# Mutating a nanobody against a DUF2442 protein

Target, a DUF2442 domain-containing protein from Gammaproteobacteria: MNTPIDLKLDGKTVARITACSYETPWATGKVEFEDQSLFKKLIAVTSMSSFDLEMDELGLEDDEEERIWNSKLGELGISWDDLKLDHDGRWAISPADSDSQPIFSPRFYESGFMDWRQ

Starting nanobody: QVQLQESGGGLVQPGGSLRLSCAASGRISLSGTEGWFRQAPGKGREFVASIIRFGGLTDYTDSVKGRFTISRDNAKNTMYLQMNNLKPEDTATYYCARSKRFGSTRLEDYYDHWGQGTQVTVSS

Structure prediction before any mutation:
Amino acid sequence: MNTPIDLKLDGKTVARITACSYETPWATGKVEFEDQSLFKKLIAVTSMSSFDLEMDELGLEDDEEERIWNSKLGELGISWDDLKLDHDGRWAISPADSDSQPIFSPRFYESGFMDWRQ
Amino acid sequence: QVQLQESGGGLVQPGGSLRLSCAASGRISLSGTEGWFRQAPGKGREFVASIIRFGGLTDYTDSVKGRFTISRDNAKNTMYLQMNNLKPEDTATYYCARSKRFGSTRLEDYYDHWGQGTQVTVSS
Repeated sequence: MNTPIDLKLDGKTVARITACSYETPWATGKVEFEDQSLFKKLIAVTSMSSFDLEMDELGLEDDEEERIWNSKLGELGISWDDLKLDHDGRWAISPADSDSQPIFSPRFYESGFMDWRQ
Repeated sequence: QVQLQESGGGLVQPGGSLRLSCAASGRISLSGTEGWFRQAPGKGREFVASIIRFGGLTDYTDSVKGRFTISRDNAKNTMYLQMNNLKPEDTATYYCARSKRFGSTRLEDYYDHWGQGTQVTVSS
């Protein structure tokens, strides 16, 4: 896959990806955002996977579960709307000399890397 | 333990409508995802639509946008797929599925519980 790769959210380029590697089913790349606020939100959204597993194990009633979710989102400085940012239908990559291709399960890390499934 | 049961499939003419139901027997957490997949003969199973219980967030594959509507009745613990303006290419076995985790909604290996399927046939 030719680099640099454009990373698109809702059809708009938001970052560039370099240094790609592939270990099935995951691709990994170094990602550079111009909007650091967006990147920090994406990292926070990525971190919710472990919290979701913890909540599932507790078997809480709906009202209690919602309260704890709201508290966690407030701690991370993100909203319920921000959780839509990693939604599968919104993300694509555009490699050099290639058409845009959808990607799935994008995950973003403070290391400056991301991974995704194709 | 969650068990899923589809109903509402059948034979319909092009342009017709059907409503599929997926009844779940156990609690689905607020972050849980429910989805519909379909499989035509000789093809892989493909994503159709999904709904996350909390917030009512929905997603659709492009070929069904504007024609299919996913919804949920929390009191009945039942998910629905309203299918309008049906086309022959919609012919498939439709499966409901559930993931207990927040995450990817379009990848079938993310879902850990599956129904047995209901047949939808659209023929002229």

The target's site includes acidic helix residues (D52, D56, D62, E65, E66), nonpolar helix residues (W69, W80, L83) and loop residues (H87, D88, F104, S105, R117). Numbering runs sequentially along each chain rather than by an antibody scheme. Every verdict on binding comes from a prediction, and the structures too are computed, not measured.

Mutations are always in the binder. Each candidate is built from the best design so far and compared with it.

## Candidate 1

Problem: Binder S31 hydrogen-bonds to target D52 and lies against W69, binder K100 contacts target D56, and binder S104 grazes target D88. What do S31D, K100G and S104R do?

Solution: Predicted binding is much weaker, and the binder cannot be placed reliably. One plausible cause is repulsion between the new aspartate and target D52.

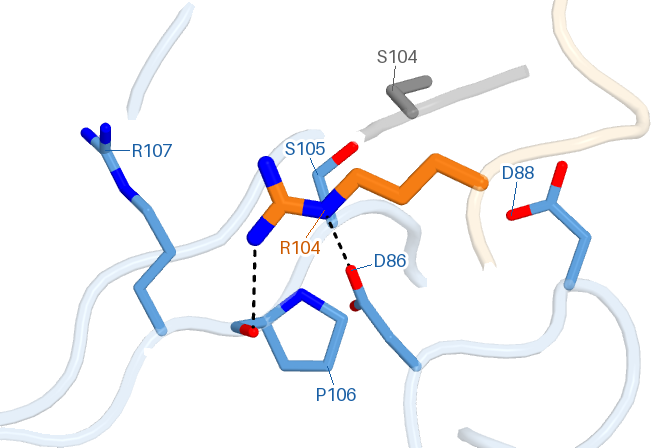
S104R is shown with the old side chain in gray, the new one in orange, and target residues including D86, D88 and R107 in blue. Throughout, dashed lines are the polar contacts of just the one model drawn; the discussion ignores those that don't recur across predictions.

## Candidate 2

Problem: Binder F102 rests against target M48, D52 and L83, its backbone hydrogen-bonding to D52. Binder S29 skims target D56 and E65, and binder R101 skims D52. How do S29H, R101F and F102L fare?

Solution: The candidate comes out behind in the prediction, with no dependable structure. Leucine may fill the phenylalanine's space poorly, but the mutations cannot be separated.

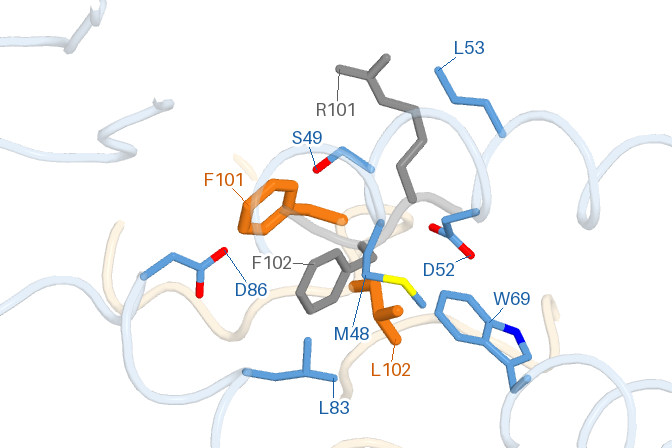
F102L and R101F appear with target M48, D52, W69 and L83.

## Candidate 3

Problem: Binder D59 contacts target H87, and binder R101 brushes target D52. Binder R106 lies against target D88 and F104, with a backbone hydrogen bond to D88. What follows from D59N, R101K and R106A?

Solution: The set is predicted to impair binding. N59 keeps target H87, K101 meets target L53, and binder S29 gains a hydrogen bond to target E65. A106 retains the backbone bond but loses the packing, which may be the cost.

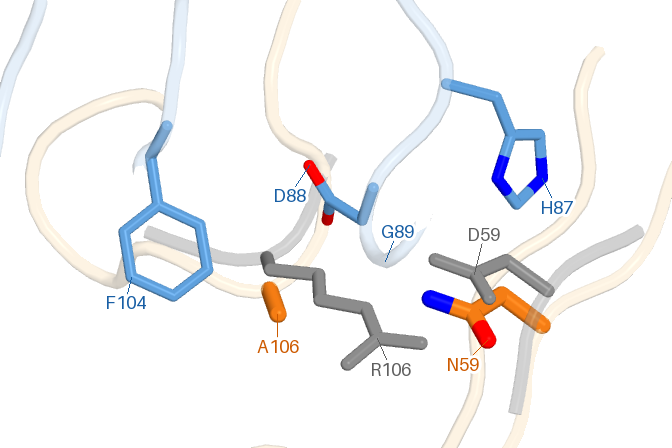
R106A and D59N appear with target H87, D88 and F104.

## Candidate 4

Problem: Binder L30 in CDR1 touches target D62, E65 and E66, and its backbone bonds to E65. Binder L107 in CDR3 sits against target F104 and R117. What happens with L30V and L107R?

Solution: Predicted binding is weaker, and the binder's placement is uncertain. Arginine at 107 would bring positive charge beside target R117, a possible source of repulsion.

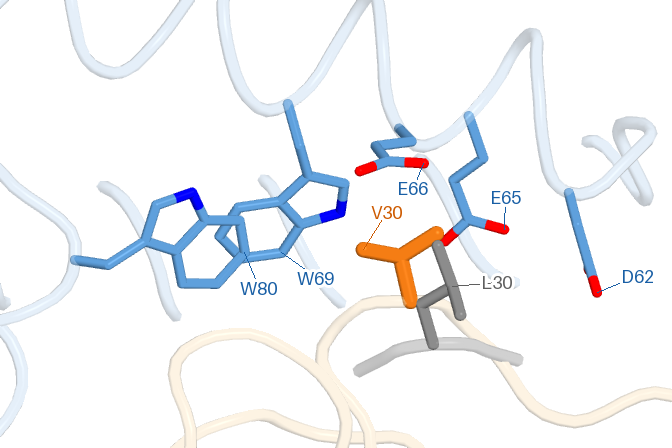
L30V is shown with target D62, E65 and E66.

## Candidate 5

Problem: Binder S29 in CDR1 only just reaches target D56 and E65, as binder R101 does target D52. What is the effect of S29R and R101Y?

Solution: The candidate is predicted to bind more tightly, and both mutations carry forward. R29 forms salt bridges with target D52, D56 and E65. Y101 makes no lasting contact, and binder K100 leaves target D56. The gain probably comes from a long, positive side chain reaching into the acidic cluster, though S29R is not tested alone.

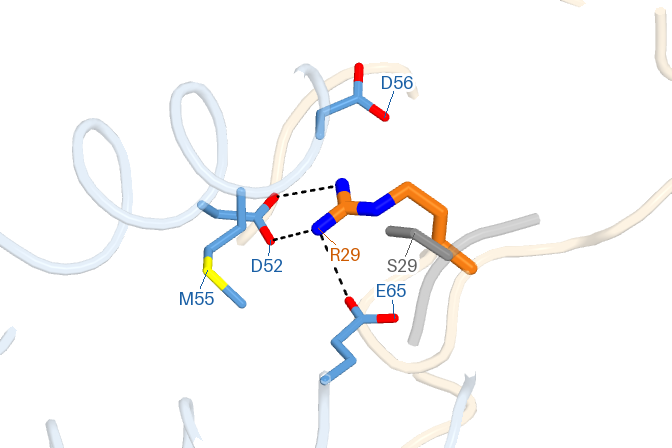
S29R is shown with target D52, M55, D56 and E65.

## Candidate 6

Problem: Binder L30 lies along target D62, E65 and E66. Binder S31 now hydrogen-bonds to target D52 and E65 beside W69, and binder R106 holds target D88. How do L30R, S31F and R106N perform?

Solution: They underperform badly in silico, giving no trustworthy complex. Phenylalanine cannot make serine's side-chain hydrogen bonds and may crowd target W69.

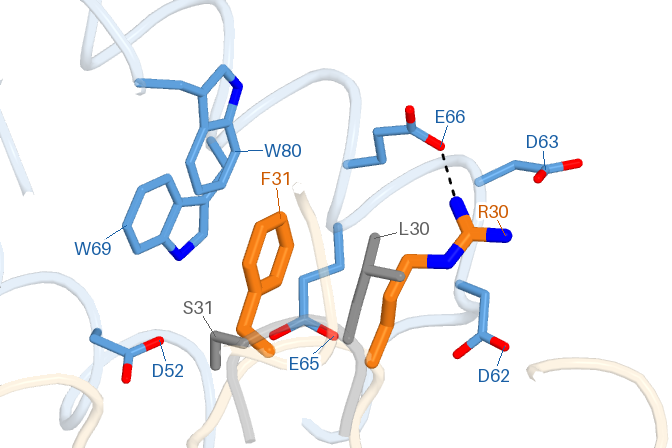
L30R and S31F appear with target D52, D62, E65 and W69.

## Candidate 7

Problem: Binder S31 bonds to target D52 and E65, and binder L107 contacts target F104 and R117. Binder Y110 hydrogen-bonds to target S105 and leans on S105 and R117. What do S31A, L107I and Y110Q do?

Solution: Predicted binding is far weaker. A31 still touches target W69 but loses its hydrogen bonds, I107 keeps its partners, and Q110 keeps only its hydrogen bond. A bond to target D88 shifts from binder S104 to T105. The missing serine hydroxyl and tyrosine ring are both plausible causes.

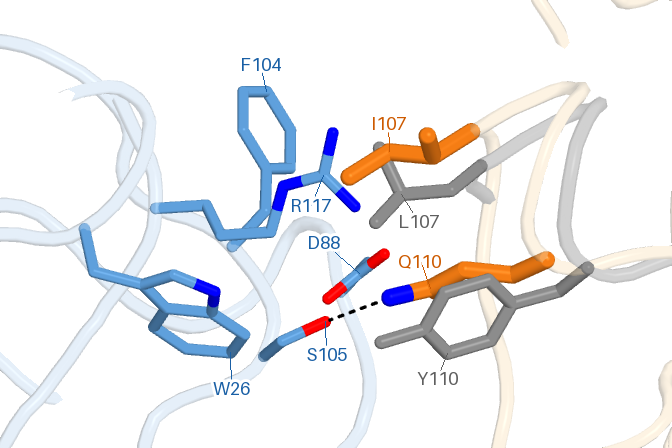
L107I and Y110Q appear with target F104, S105 and R117.

## Candidate 8

Problem: In CDR2, binder F54 nestles against target E66, W69 and W80, while binder D59 grazes target H87. What comes of F54G and D59N?

Solution: The candidate is predicted to bind more weakly. G54 hardly reaches target W80. N59 hydrogen-bonds to target H87 and the D88 backbone, and binder T58 adds a backbone bond to H87. These gains apparently fail to offset the lost aromatic packing.

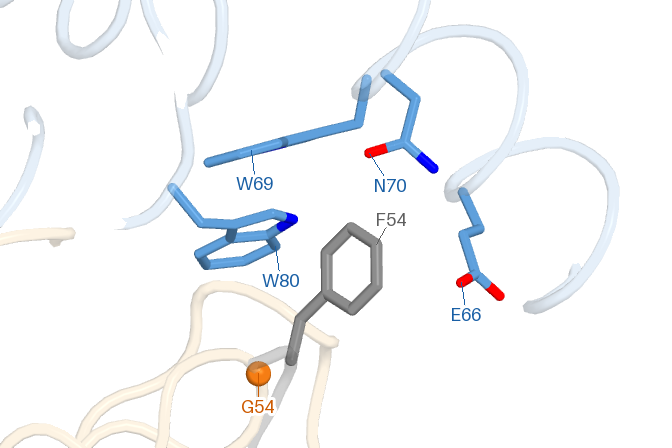
F54G is shown with target E66, W69 and W80.

## Candidate 9

Problem: Binder G103 lightly touches target D86 and H87, and binder L107 rests on target F104 and R117. How do G103T and L107R fare?

Solution: The pair comes out far behind in the prediction, without a reliable placement. L107R is shared with candidate 4, adding to the suspicion that arginine is unwelcome beside target R117.

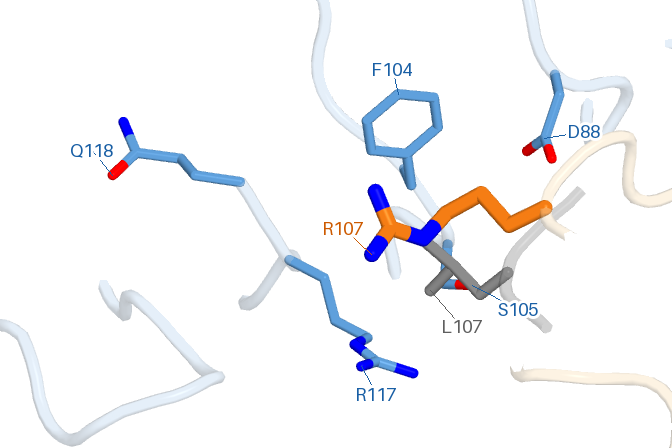
L107R is shown with target F104, S105 and R117.

## Candidate 10

Problem: Binder L57 contacts target K84 and H87, binder D109 forms a salt bridge with target R117, and binder Y110 engages target S105 and R117. What follows from L57I, D109N and Y110W?

Solution: They are predicted to impair binding greatly. I57 trades target H87 for W80, while neither N109 nor W110 keeps a stable contact. Losing the salt bridge and the tyrosine's contacts likely matters most.

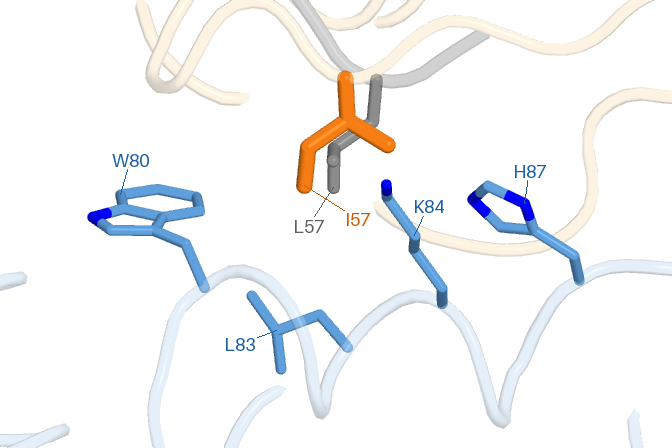
L57I is shown with target W80, K84 and H87.

## Candidate 11

Problem: Binder L30 contacts target D62, E65 and E66, binder R53 pairs with target D62, and binder R106 holds target D88. What happens with L30V, R53K and R106L?

Solution: The candidate underperforms in silico. K53 preserves the salt bridge, and binder F54 gains target N70. V30 loses target E66 and its backbone bond to E65, while L106 touches target D88 without the former backbone bond. Those missing bonds may explain the decline.

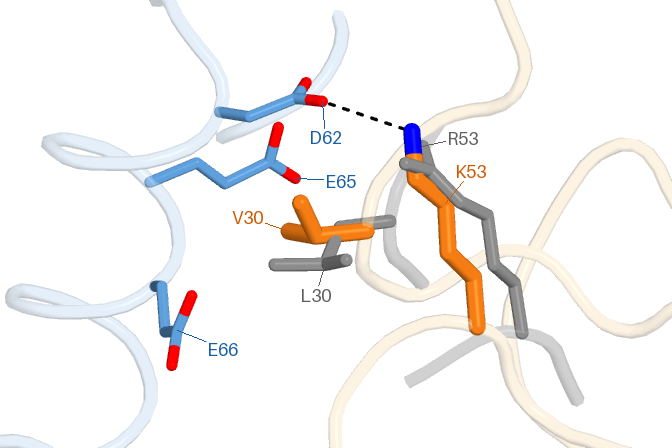
L30V and R53K appear with target D62, E65 and E66.

## Candidate 12

Problem: Binder G55 has no regular partner, binder D59 brushes target H87, and binder S104 hydrogen-bonds to target D88 and touches S105. What do G55S, D59N and S104G do?

Solution: Predicted binding is stronger, and all three carry forward. S55 stays free, N59 grazes target D88, and G104 bonds to D88 through its backbone. Binder R98 gains a salt bridge with target D56, binder F54 trades target E66 for L83, and binder R29 replaces L30 against target E65. Glycine may let CDR3 settle more favorably, but its effect is not isolated.

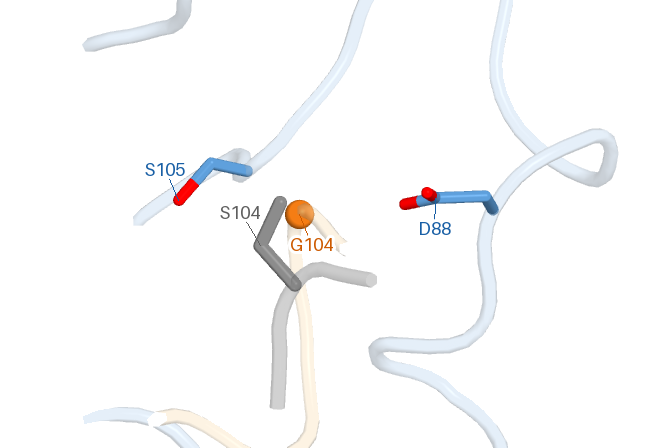
S104G is shown with target D88 and S105.

## Candidate 13

Problem: Binder I52 skims target H87, binder L57 contacts target K84 and H87, and binder L107 meets target F104 and R117. How do I52Y, L57V and L107R perform?

Solution: Predicted binding is much weaker. As with the earlier L107R candidates, no convincing complex emerges. Charge repulsion fits again, though the bulky tyrosine could contribute.

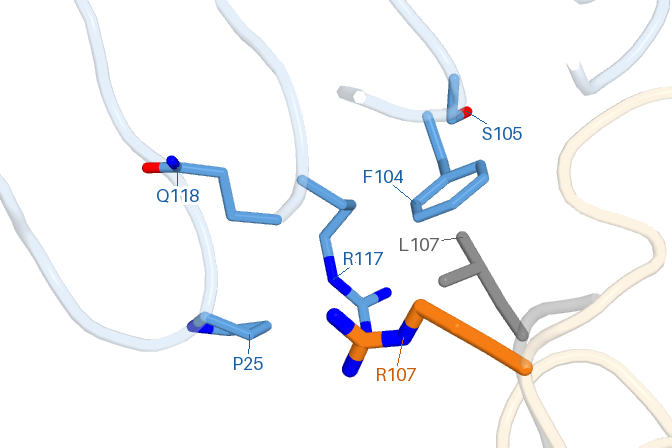
L107R, laid onto the earlier design's pose, appears with target F104, S105 and R117.

## Candidate 14

Problem: Binder I52 grazes target H87, and binder G103 grazes target D86 and D88. Binder R106 lies on target F104, its backbone bonded to D88. What comes of I52Y, G103T and R106G?

Solution: The candidate falls far behind in the prediction. Y52 finds no stable partner, T103 meets target D86, and G106 keeps the backbone bond but loses target F104. Binder R98 loses its salt bridge, and binder Y110 its packing on target S105. Removing the arginine side chain may loosen CDR3.

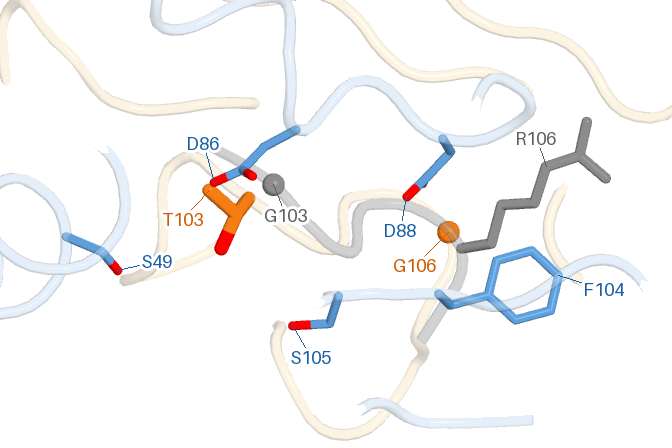
R106G and G103T appear with target D86, D88 and F104.

## Candidate 15

Problem: Binder L30 now rests only on target E66, while binder G103 brushes target D86 and D88. What is the effect of L30V and G103T?

Solution: Predicted binding is about the same, and neither mutation is kept. V30 contacts target D62 and E65, and T103 has no lasting contact. Binder K100 takes over the salt bridge to target D56 from binder R98, and binder Y101 gains contacts with target D52 and D56. Both mutations seem tolerable here, which points toward L107R in candidates 4 and 9.

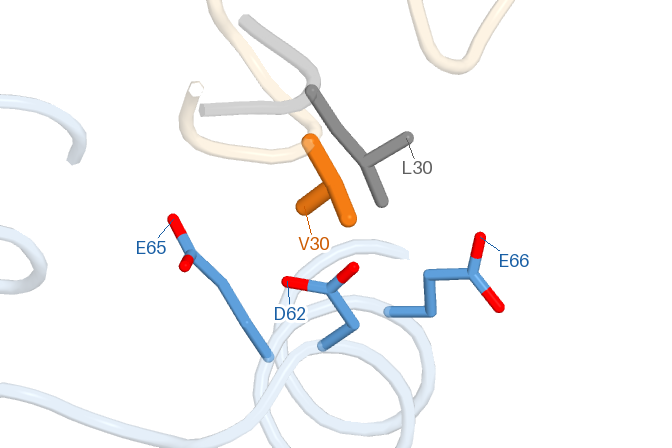
L30V appears with target D62, E65 and E66.

## Candidate 16

Problem: Binder L57 touches target K84 and H87, binder G103 skims target D86 and D88, and binder D112 has no regular partner. How do L57V, G103T and D112E fare?

Solution: The candidate comes out roughly level in the prediction and is not adopted. T103 contacts target D86 and hydrogen-bonds to S105. However, V57 loses target K84, E112 sits near the like-charged target D56, and binder R98 and R106 lose their bonds to the target. Gains and losses may cancel.

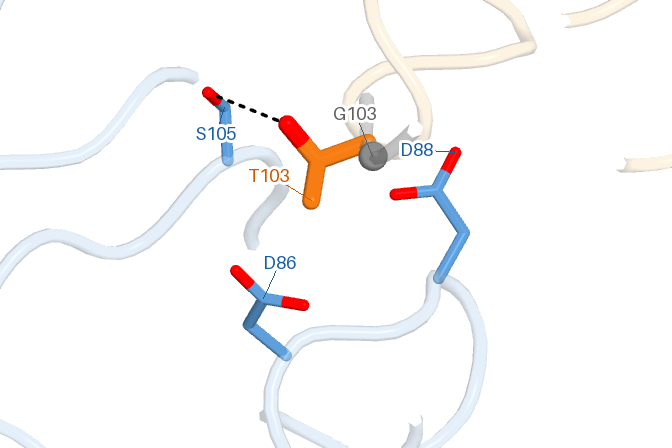
G103T is shown with target D86, D88 and S105.

## Candidate 17

Problem: Binder I52 brushes target H87, binder L57 contacts target K84 and H87, and binder R106 engages target D88 and F104. What follows from I52Y, L57V and R106G?

Solution: The candidate is predicted to bind far more weakly. Y52 and V57 both touch target H87, and Y52 bonds to the target's D88 backbone. G106 retains only its backbone bond. Lost packing at 106 is a likely cause, but I52Y accompanies R106G both times and could share responsibility.

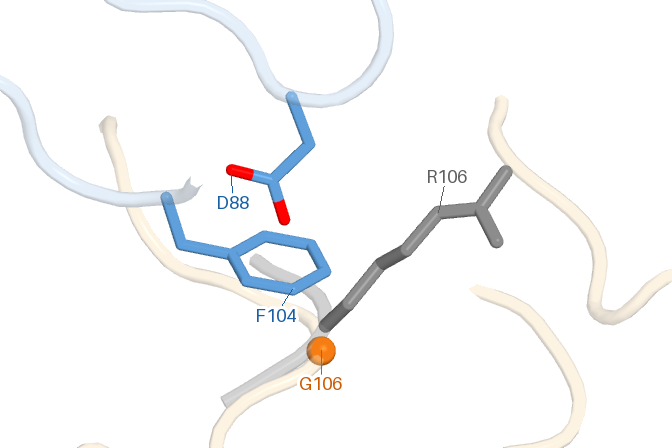
R106G is shown with target D88 and F104.

## Candidate 18

Problem: Binder R29 forms salt bridges with target D52, D56 and E65. Binder F54 sits against target W69, W80 and L83, and binder K100 against target L53 and D56. What do R29L, F54Y and K100H do?

Solution: They underperform by a wide margin in silico. L29 keeps the packing against target M55, D56 and E65 but loses the salt bridges. Y54 loses target W69, and H100 keeps its partners. This suggests that position 29 needs charge as well as size, though the other mutations may contribute.

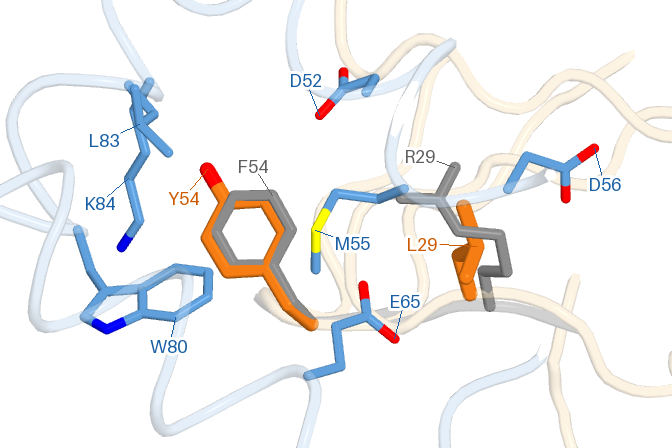
R29L and F54Y appear with target D52, D56, E65, W80 and L83.

## The resulting design

The overall best is candidate 12: QVQLQESGGGLVQPGGSLRLSCAASGRIRLSGTEGWFRQAPGKGREFVASIIRFSGLTNYTDSVKGRFTISRDNAKNTMYLQMNNLKPEDTATYYCARSKYFGGTRLEDYYDHWGQGTQVTVSS

It carries S29R, G55S, D59N, R101Y and S104G. Its predicted binding is much stronger than the starting nanobody's, and its interface is modelled with moderate confidence.

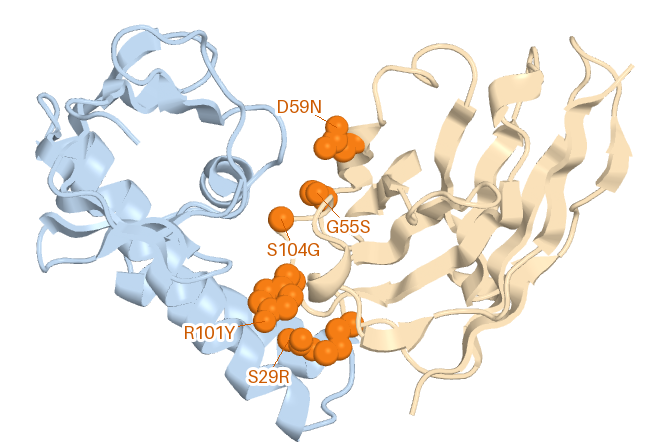
The whole final complex shows the target in pale blue, the binder in pale orange, and side chains that differ from the start as orange spheres.

## What this target wants from a binder

Every candidate combines mutations, so preferences at single positions are inferences.

At the acidic helices, the predictions favor long, positive side chains. Binder R29 reaches target D52, D56 and E65, supported by salt bridges from binder R27, R53 and R98. Binder position 31 appears to need a small hydrogen-bond donor, since every candidate replacing its serine falls far behind.

Against target W69, W80 and L83, the predictions favor keeping the aromatic rings of binder F54 and F102.

At the target's loops, they favor a CDR3 whose backbone at positions 104 to 106 bonds to target D88, with glycine at 104 and arginine at 106. Binder L107 supplies a nonpolar side chain against target F104 and R117, binder D109 a negative charge for R117, and binder Y110 a ring and a hydrogen bond for target S105.

Valine at binder 30 or 57 and threonine at 103 seem tolerable, without a predicted gain. The predictions disfavor candidates that put arginine at binder 107 or tyrosine at 52, replace S31 or R106, remove the aromatic rings at 54, 102 or 110, or neutralize R29 or D109.